Side-chain replacements in a minibinder against a DNA methyltransferase

The target was a DNA methyltransferase from Cyanophyceae.

Target sequence: MNPLVNYFRNLHEIHSSQAAVKETSYYGTLETLLNEIGKTLKPRVRCIINLRNQGAGLPDGGLFNVDQFPKNQELEPFTAIFPERGAIEIKGTKEDIKKIAASEQVQKYWQKYGQVLVTNYRDFLLIGRNSQGQPVELEAYSLAPSEAEFWLKTSNPSID

Starting minibinder sequence: MFKLSDLSPKQRKAVKKFAKAVKEVVKEAKKEAKKKGKPLKEVYAKLFAEKLFPALLENPNELSEAYTLAKEKGDPDFPSASTLQKLQ

Folding the sequences together gives this model.
């Protein structure tokens, strides 16, 4: 099954709830999408969102190689580890992806972690690093041409 | 002109995987855009999670090296679909 079907359905359910919807309300849905993608990679990538609860100055989320996790994780508390596959910066659906990518916060995360995934739930931009230590913005990918079209797609998630 | 032989084995593997994904997405997107009369950008999004983003996310630093080298050799449009198709 295309993981975007569940992604759109869940976003629609949260968005249409009429409750005060914060940018963090969609975190779990994004985490699920990224983990569905990450489990198909070789090596596998694990996504953990809401890292900020572990301390001030941490990014919104992280991407990890699966081998970073201890074998006995159930017996020991999860400890903060370095997101070897990059940090994740998440803003609300009204934010422009290029403005987010140019922000001081993304620059700090890139300098520290070497890879940053930037998203507003509609658009995705990955910033990598070359051997000269320079940032390289890879092409941004958009799930819809506009926010209006995005929310329309979430209300009718027919994807073939 | 930029060539796959300019890349290391790991970089070349990453570029080939990404180019394959782009080629498949462009092929499918053109079929659906023509059939449904929709812009490629709208059709493109539905293949994102299955093909493009996984390929990009798998080896981002190797692709970053390829982007840098392509610019150095005067191919600033890399990795466009047409550029990647010529490399395969």
């Amino acid at each position: 099954m295309n993981p975007l079907v569940n992604y759109f359905r869940n976003l629609h359910e949260i968005h249409s709830s009429q409750a005060a919807v914060k940018e963090t309300s969609y975190y779990g849905t994004l985490e699920t999408l990224l983990n569905e993608i990450g489990k198909t990679l070789k090596p596998r990538v694990r996504c953990i969102i809401n890292l900020r609860n572990q301390g001030a100055g941490l990014p919104d989320g992280g991407l990890f190689n699966v081998d970073q996790f201890p074998k006995n994780q159930e017996l020991e508390p999860f400890t903060a580890i370095f997101p070897e596959r990059g940090a994740i910066e998440i803003k609300g659906t009204k934010e422009d992806i290029k403005k987010i990518a140019a922000s001081e916060q993304v620059q700090k995360y890139w300098q520290k972690y070497g890879q940053v995934l930037v998203t507003n739930y509609r658009d995705f931009l990955l910033i990598g690093r070359n051997s000269q230590g320079q940032p390289v913005e890879l092409e941004a990918y958009s799930l819809a041409p506009s926010e209006a079209e995005f929310w329309l797609k979430t209300s009718n998630p027919s994807i073939d | 002109m930029f060539k796959l032989s300019d890349l290391s084995p790991k970089q070349r593997k990453a570029v080939k995987k990404f180019a394959k994904a782009v080629k498949e997405v462009v092929k499918e997107a053109k079929k659906e855009a023509k059939k449904k009369g929709k812009p490629l950008k709208e059709v493109y999004a539905k293949l994102f999670a299955e093909k493009l983003f996984p390929a990009l996310l798998e080896n981002p630093n190797e692709l970053s090296e390829a982007y840098t080298l392509a610019k150095e050799k005067g191919d600033p449009d890399f990795p466009s679909a047409s550029t990647l198709q010529k490399l395969q």

All structures and binding outcomes here came from computed models of the complex and were not measured.

The first design, A45→N in the binder's second helix, was a far better predicted binder than the start. Alanine had only grazed the target's L4, S142, L143 and K153, whereas asparagine formed a hydrogen bond to the backbone of S142. Its amide probably supplied a polar partner that a methyl group could not. This design became the template, the best variant so far and the basis for further replacements.

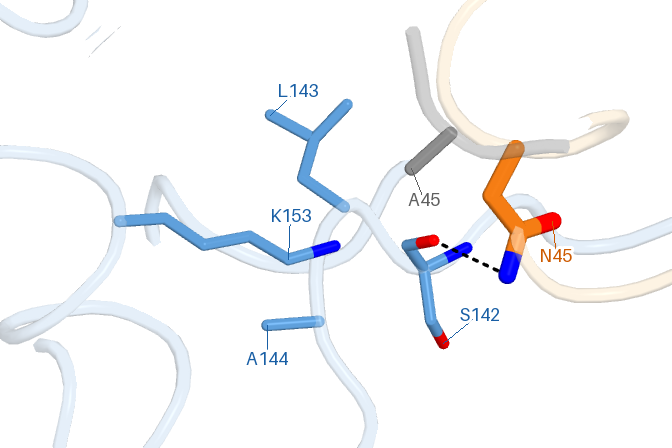
A45→N near target S142, L143 and K153, with the old side chain gray, the new one orange and target residues blue. In every panel, a dashed line is a polar contact in that particular model; a bond that most other predictions lack is treated as absent in the text.

F18→Y, in the first helix, came out ahead in the prediction. Phenylalanine had made no lasting contact, while tyrosine rested against the target's E139, where a ring with a hydroxyl may have suited the polar surroundings. Binder N45 also gained contact with target L143, and binder E32 no longer lay near the like charge of target D160. The tyrosine joined the template.

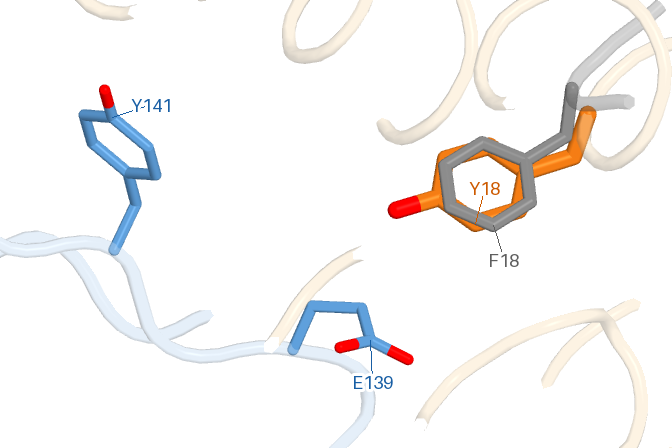
F18→Y beside target E139 and Y141.

L56→Y, in the second helix, was expected to reduce affinity sharply. Leucine had nestled against the target's L126, L138 and E139, and with tyrosine the binder could not be placed reliably. The larger, more polar ring was probably a poor fit between the target's leucines.

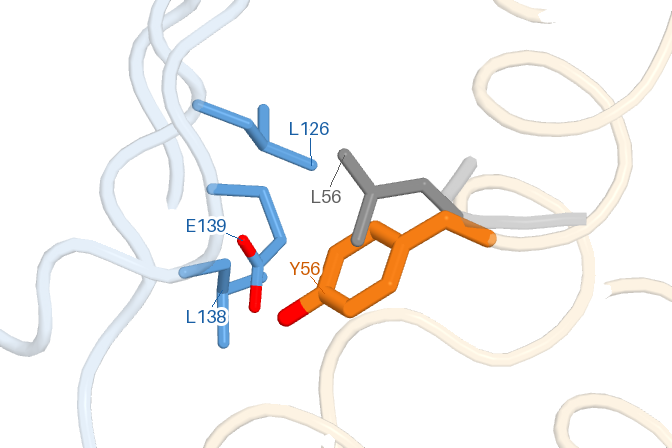
L56→Y overlaid on the template's pose, with target L126, L138 and E139.

S64→E/L84→Y, in the third and fourth helices, was far inferior by the score. In the template, S64 lay against target R129 and V136, and L84 against target E139. The variant had no dependable binding position. Either larger side chain might have caused crowding, but their effects could not be separated.

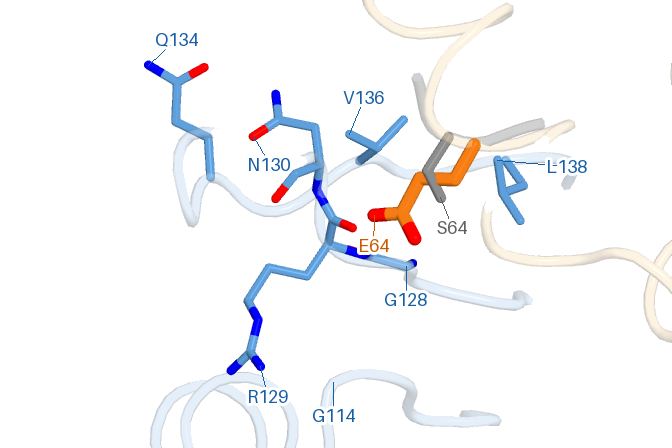
S64→E overlaid on the template's pose, among target G128, R129, N130 and V136.

F48→M/A81→G, in the second and fourth helices, was predicted to destabilize the complex greatly. Methionine kept the phenylalanine's contact with target Y141 but lost F124, glycine gave up a faint touch on target E139, and the binder shifted. Weaker aromatic packing and a more flexible helix were both plausible causes.

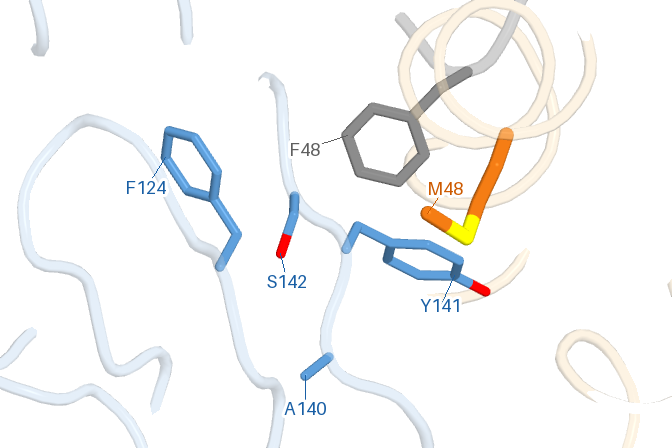
F48→M beside target F124 and Y141.

S64→T/L84→F made a much poorer predicted binder. Threonine touched target G128, N130 and V136 but no longer R129, and phenylalanine lost the leucine's contact with target E139. Binder L57 also came away from target L126. New contacts at binder E65 and A81 apparently did not compensate.

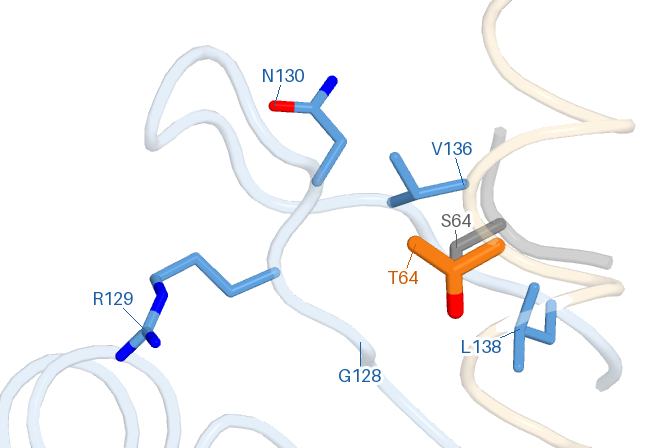
S64→T among target G128, R129, N130 and V136.

With N45→D/Y67→R, in the second and third helices, the design fell far behind in the prediction. The template's N45 had hydrogen bonded to target Y141 and the L143 backbone, while Y67 lay on target L138 and bonded to E139. No reliable complex emerged. Aspartate lacks the amide's hydrogen bond donor and arginine lacks the aromatic ring, so either loss may have mattered.

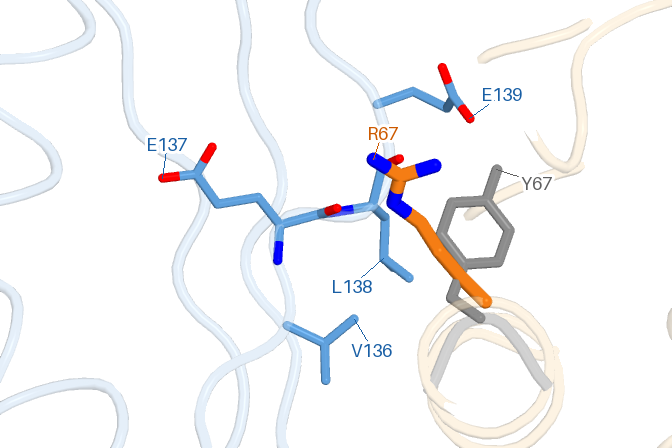
Y67→R overlaid on the template's pose, with target V136, L138 and E139.

Y44→M/A81→R, in the second and fourth helices, was expected to reduce affinity substantially. Arginine formed a salt bridge with target E139 and leaned on Y141. Position 44, however, lost its backbone hydrogen bond to target Y141 and barely reached that residue. An attractive new charge pair was not enough to carry this combination.

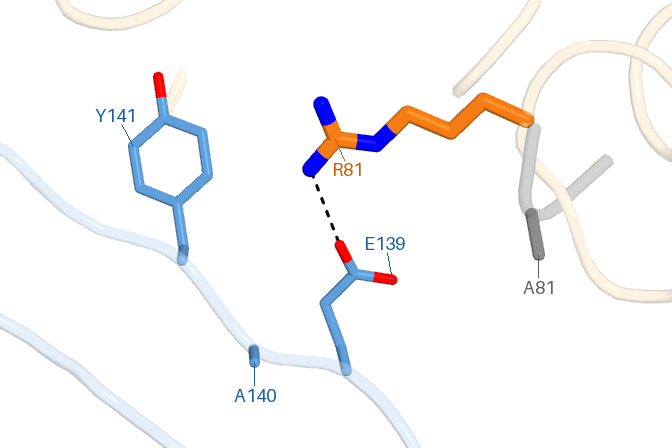
A81→R beside target E139 and Y141.

P54→L, in the second helix, proved far inferior by the score. Proline had sat against target I37, and the leucine variant found no convincing placement. Proline is compact and tends to bend a helix, so it may have shaped this one to fit the target.

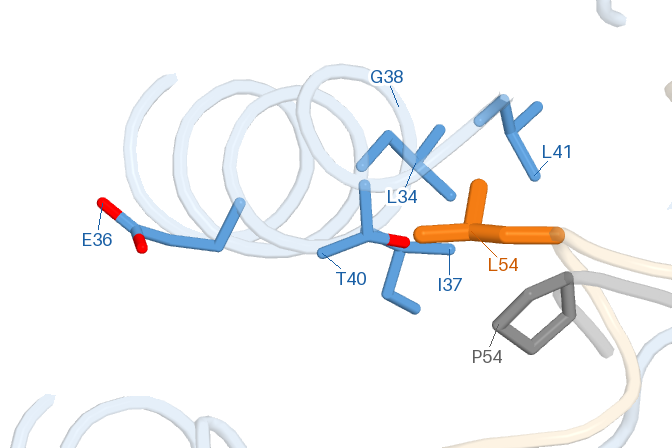
P54→L overlaid on the template's pose, near target I37, T40 and L41.

L84→R gave a much poorer predicted binder. Leucine had rested on target E139, and although arginine offered the opposite charge to that glutamate, the binder's position became uncertain. The contacts did not explain this, though leucine may have helped seat the binder's fourth helix.

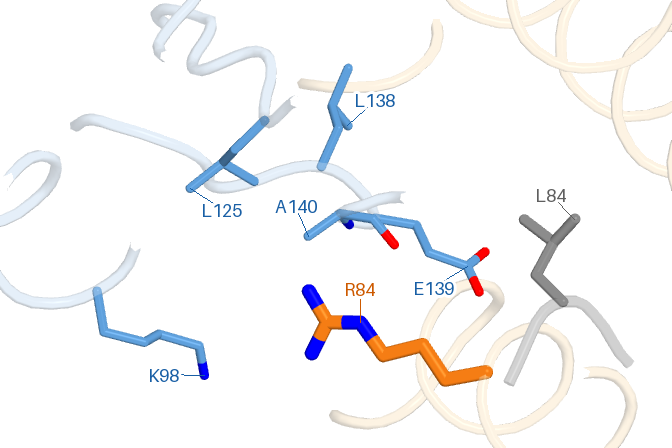
L84→R near target K98, L138 and E139.

K46→E/P79→F, in the second helix and a loop, was predicted to stabilize the complex. Lysine had contacted target N2 and D160. Glutamate made a salt bridge with target K153, lay against I159 and bonded through its backbone to N2, while the new phenylalanine only brushed target E139. Binder K36 and K38 reached target S158, although N45 lost its hold on target L143. The salt bridge was a plausible contributor, but neither replacement was tried alone. Both entered the template.

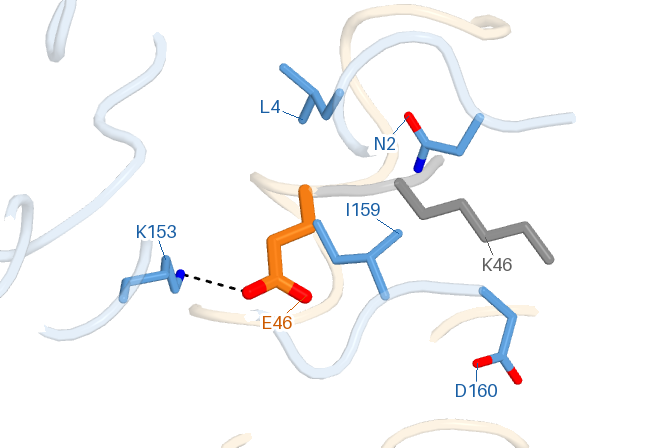
K46→E among target N2, K153, I159 and D160.

L56→F came out far behind in the prediction. The binder adopted a different orientation, with phenylalanine on target I81, away from the leucine's partners L126, L138 and E139. Together with the tyrosine result, this suggested that the site did not readily accommodate an aromatic ring, with or without a hydroxyl.

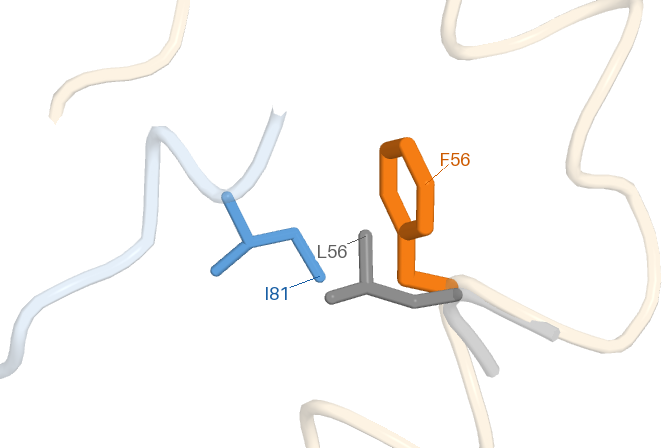
L56→F beside target I81, with the template overlaid on the new pose.

F48→I/E65→N, in the second and third helices, was predicted to destabilize the complex severely. F48 had fitted among target L4, F124, Y141 and L143, and E65 had hydrogen bonded to target S131. The variant could not be positioned with confidence. As with methionine, losing the ring at 48 was a likely cost, though neither design isolated it.

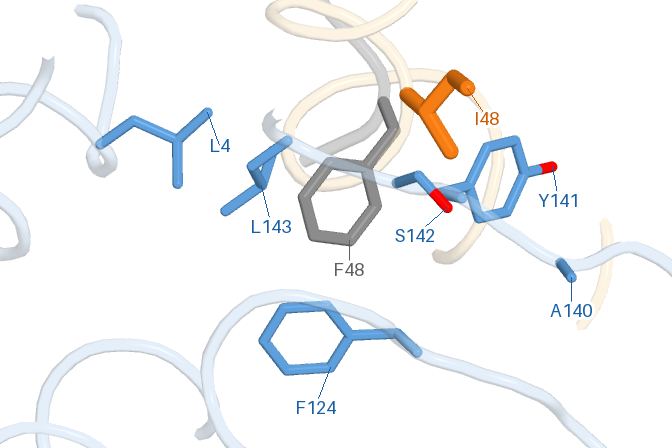
F48→I overlaid on the template's pose, among target L4, F124, Y141 and L143.

For A49→K/Y67→A, in the same two helices, the expectation was greatly reduced affinity. A49 had tucked against target P3 and I37, and Y67 had covered target V136 and L138 while bonding to E139. No trustworthy arrangement resulted. A long charged side chain in a nonpolar spot, the missing tyrosine, or both could have been responsible.

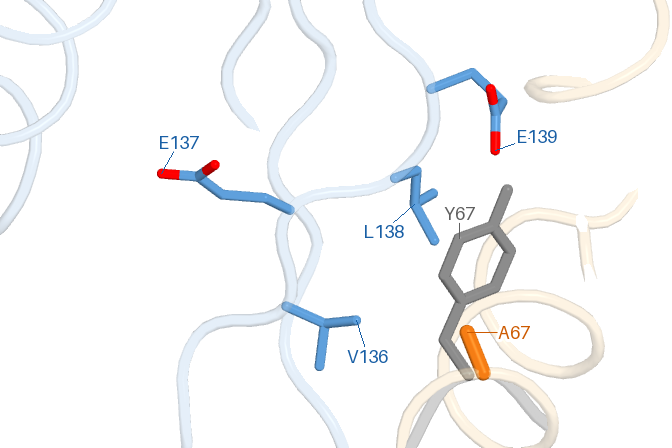
Y67→A overlaid on the template's pose, with target V136, L138 and E139.

L52→D, in the second helix, was a far poorer predicted binder. Leucine had pressed against target Y141, and with aspartate the model settled on no clear binding position. A short, charged side chain was probably a poor substitute for a hydrophobic one beside that ring.

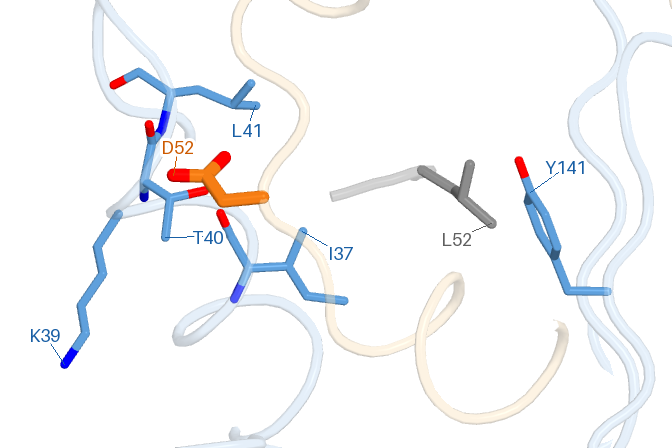
L52→D overlaid on the template's pose, near target I37, L41 and Y141.

L47→H/E65→S, in the second and third helices, was superior by the score. Leucine had scarcely reached target N2, and histidine made no consistent contact. Serine kept the hydrogen bond to the backbone of target S131 while shedding glutamate's other contacts with that loop. Elsewhere, binder E50 gained a hydrogen bond to target N2 and contact with P3. These adjustments may have helped, but the gain could not be assigned to either replacement. Both were kept.

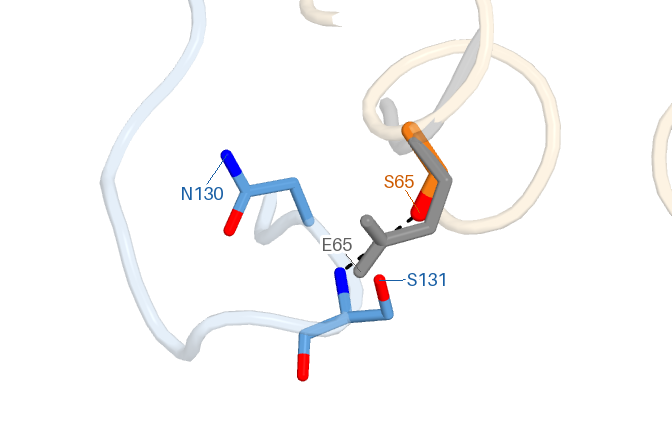
E65→S beside target N130 and S131.

P54→V landed far behind the template in the prediction. With the proline that had rested on target I37 replaced, the binder again lacked a reliable placement. Valine is smaller than leucine yet also fared badly, which pointed to proline's backbone geometry more than to size alone.

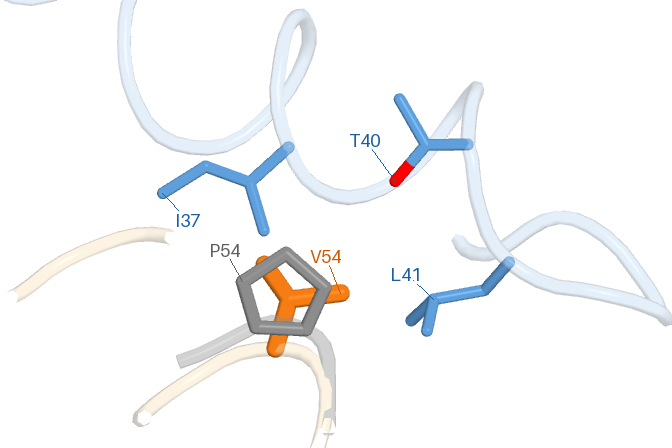
P54→V overlaid on the template's pose, near target I37, T40 and L41.

The highest-ranked variant carried F18→Y/A45→N/K46→E/L47→H/E65→S/P79→F. It was a far better predicted binder than the start, with a confidently modelled interface.

Final sequence: MFKLSDLSPKQRKAVKKYAKAVKEVVKEAKKEAKKKGKPLKEVYNEHFAEKLFPALLENPNELSSAYTLAKEKGDPDFFSASTLQKLQ

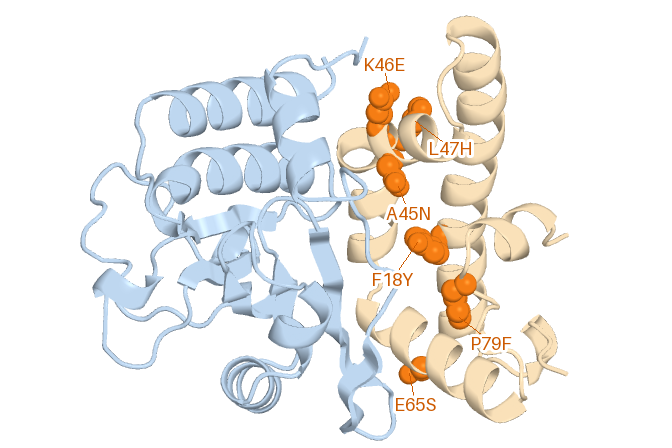
The final complex, with the target pale blue, the binder pale orange and side chains that differ from the start as orange spheres.

Against this target, the predictions favored a largely hydrophobic face on the binder's second helix. It had aromatic F48 among target L4, F124, Y141 and L143, and leucines at 52, 56 and 57 against target Y141, L138 and L126, respectively. Small A49, aromatic F53 and rigid P54 gathered around target I37. On the third helix, small S64 and aromatic Y67 extended the interface across target V136.

Around that face, the predictions favored polar side chains with a partner in reach. The clearest cases were asparagine at 45, bonded to the backbone of target S142, and tyrosine at 18, bonded to target Y141 in the final model. Glutamate at 46 near target K153 and serine at 65 near target S131 were supported only as members of paired replacements.

The predictions disfavored aromatic rings at binder position 56, aspartate at 52, arginine at 84, and leucine or valine in place of P54. Designs that replaced F48, A49, S64 or Y67 also ranked poorly, although each carried a second change. Overall, the favored designs left the hydrophobic face intact and adjusted the residues around it.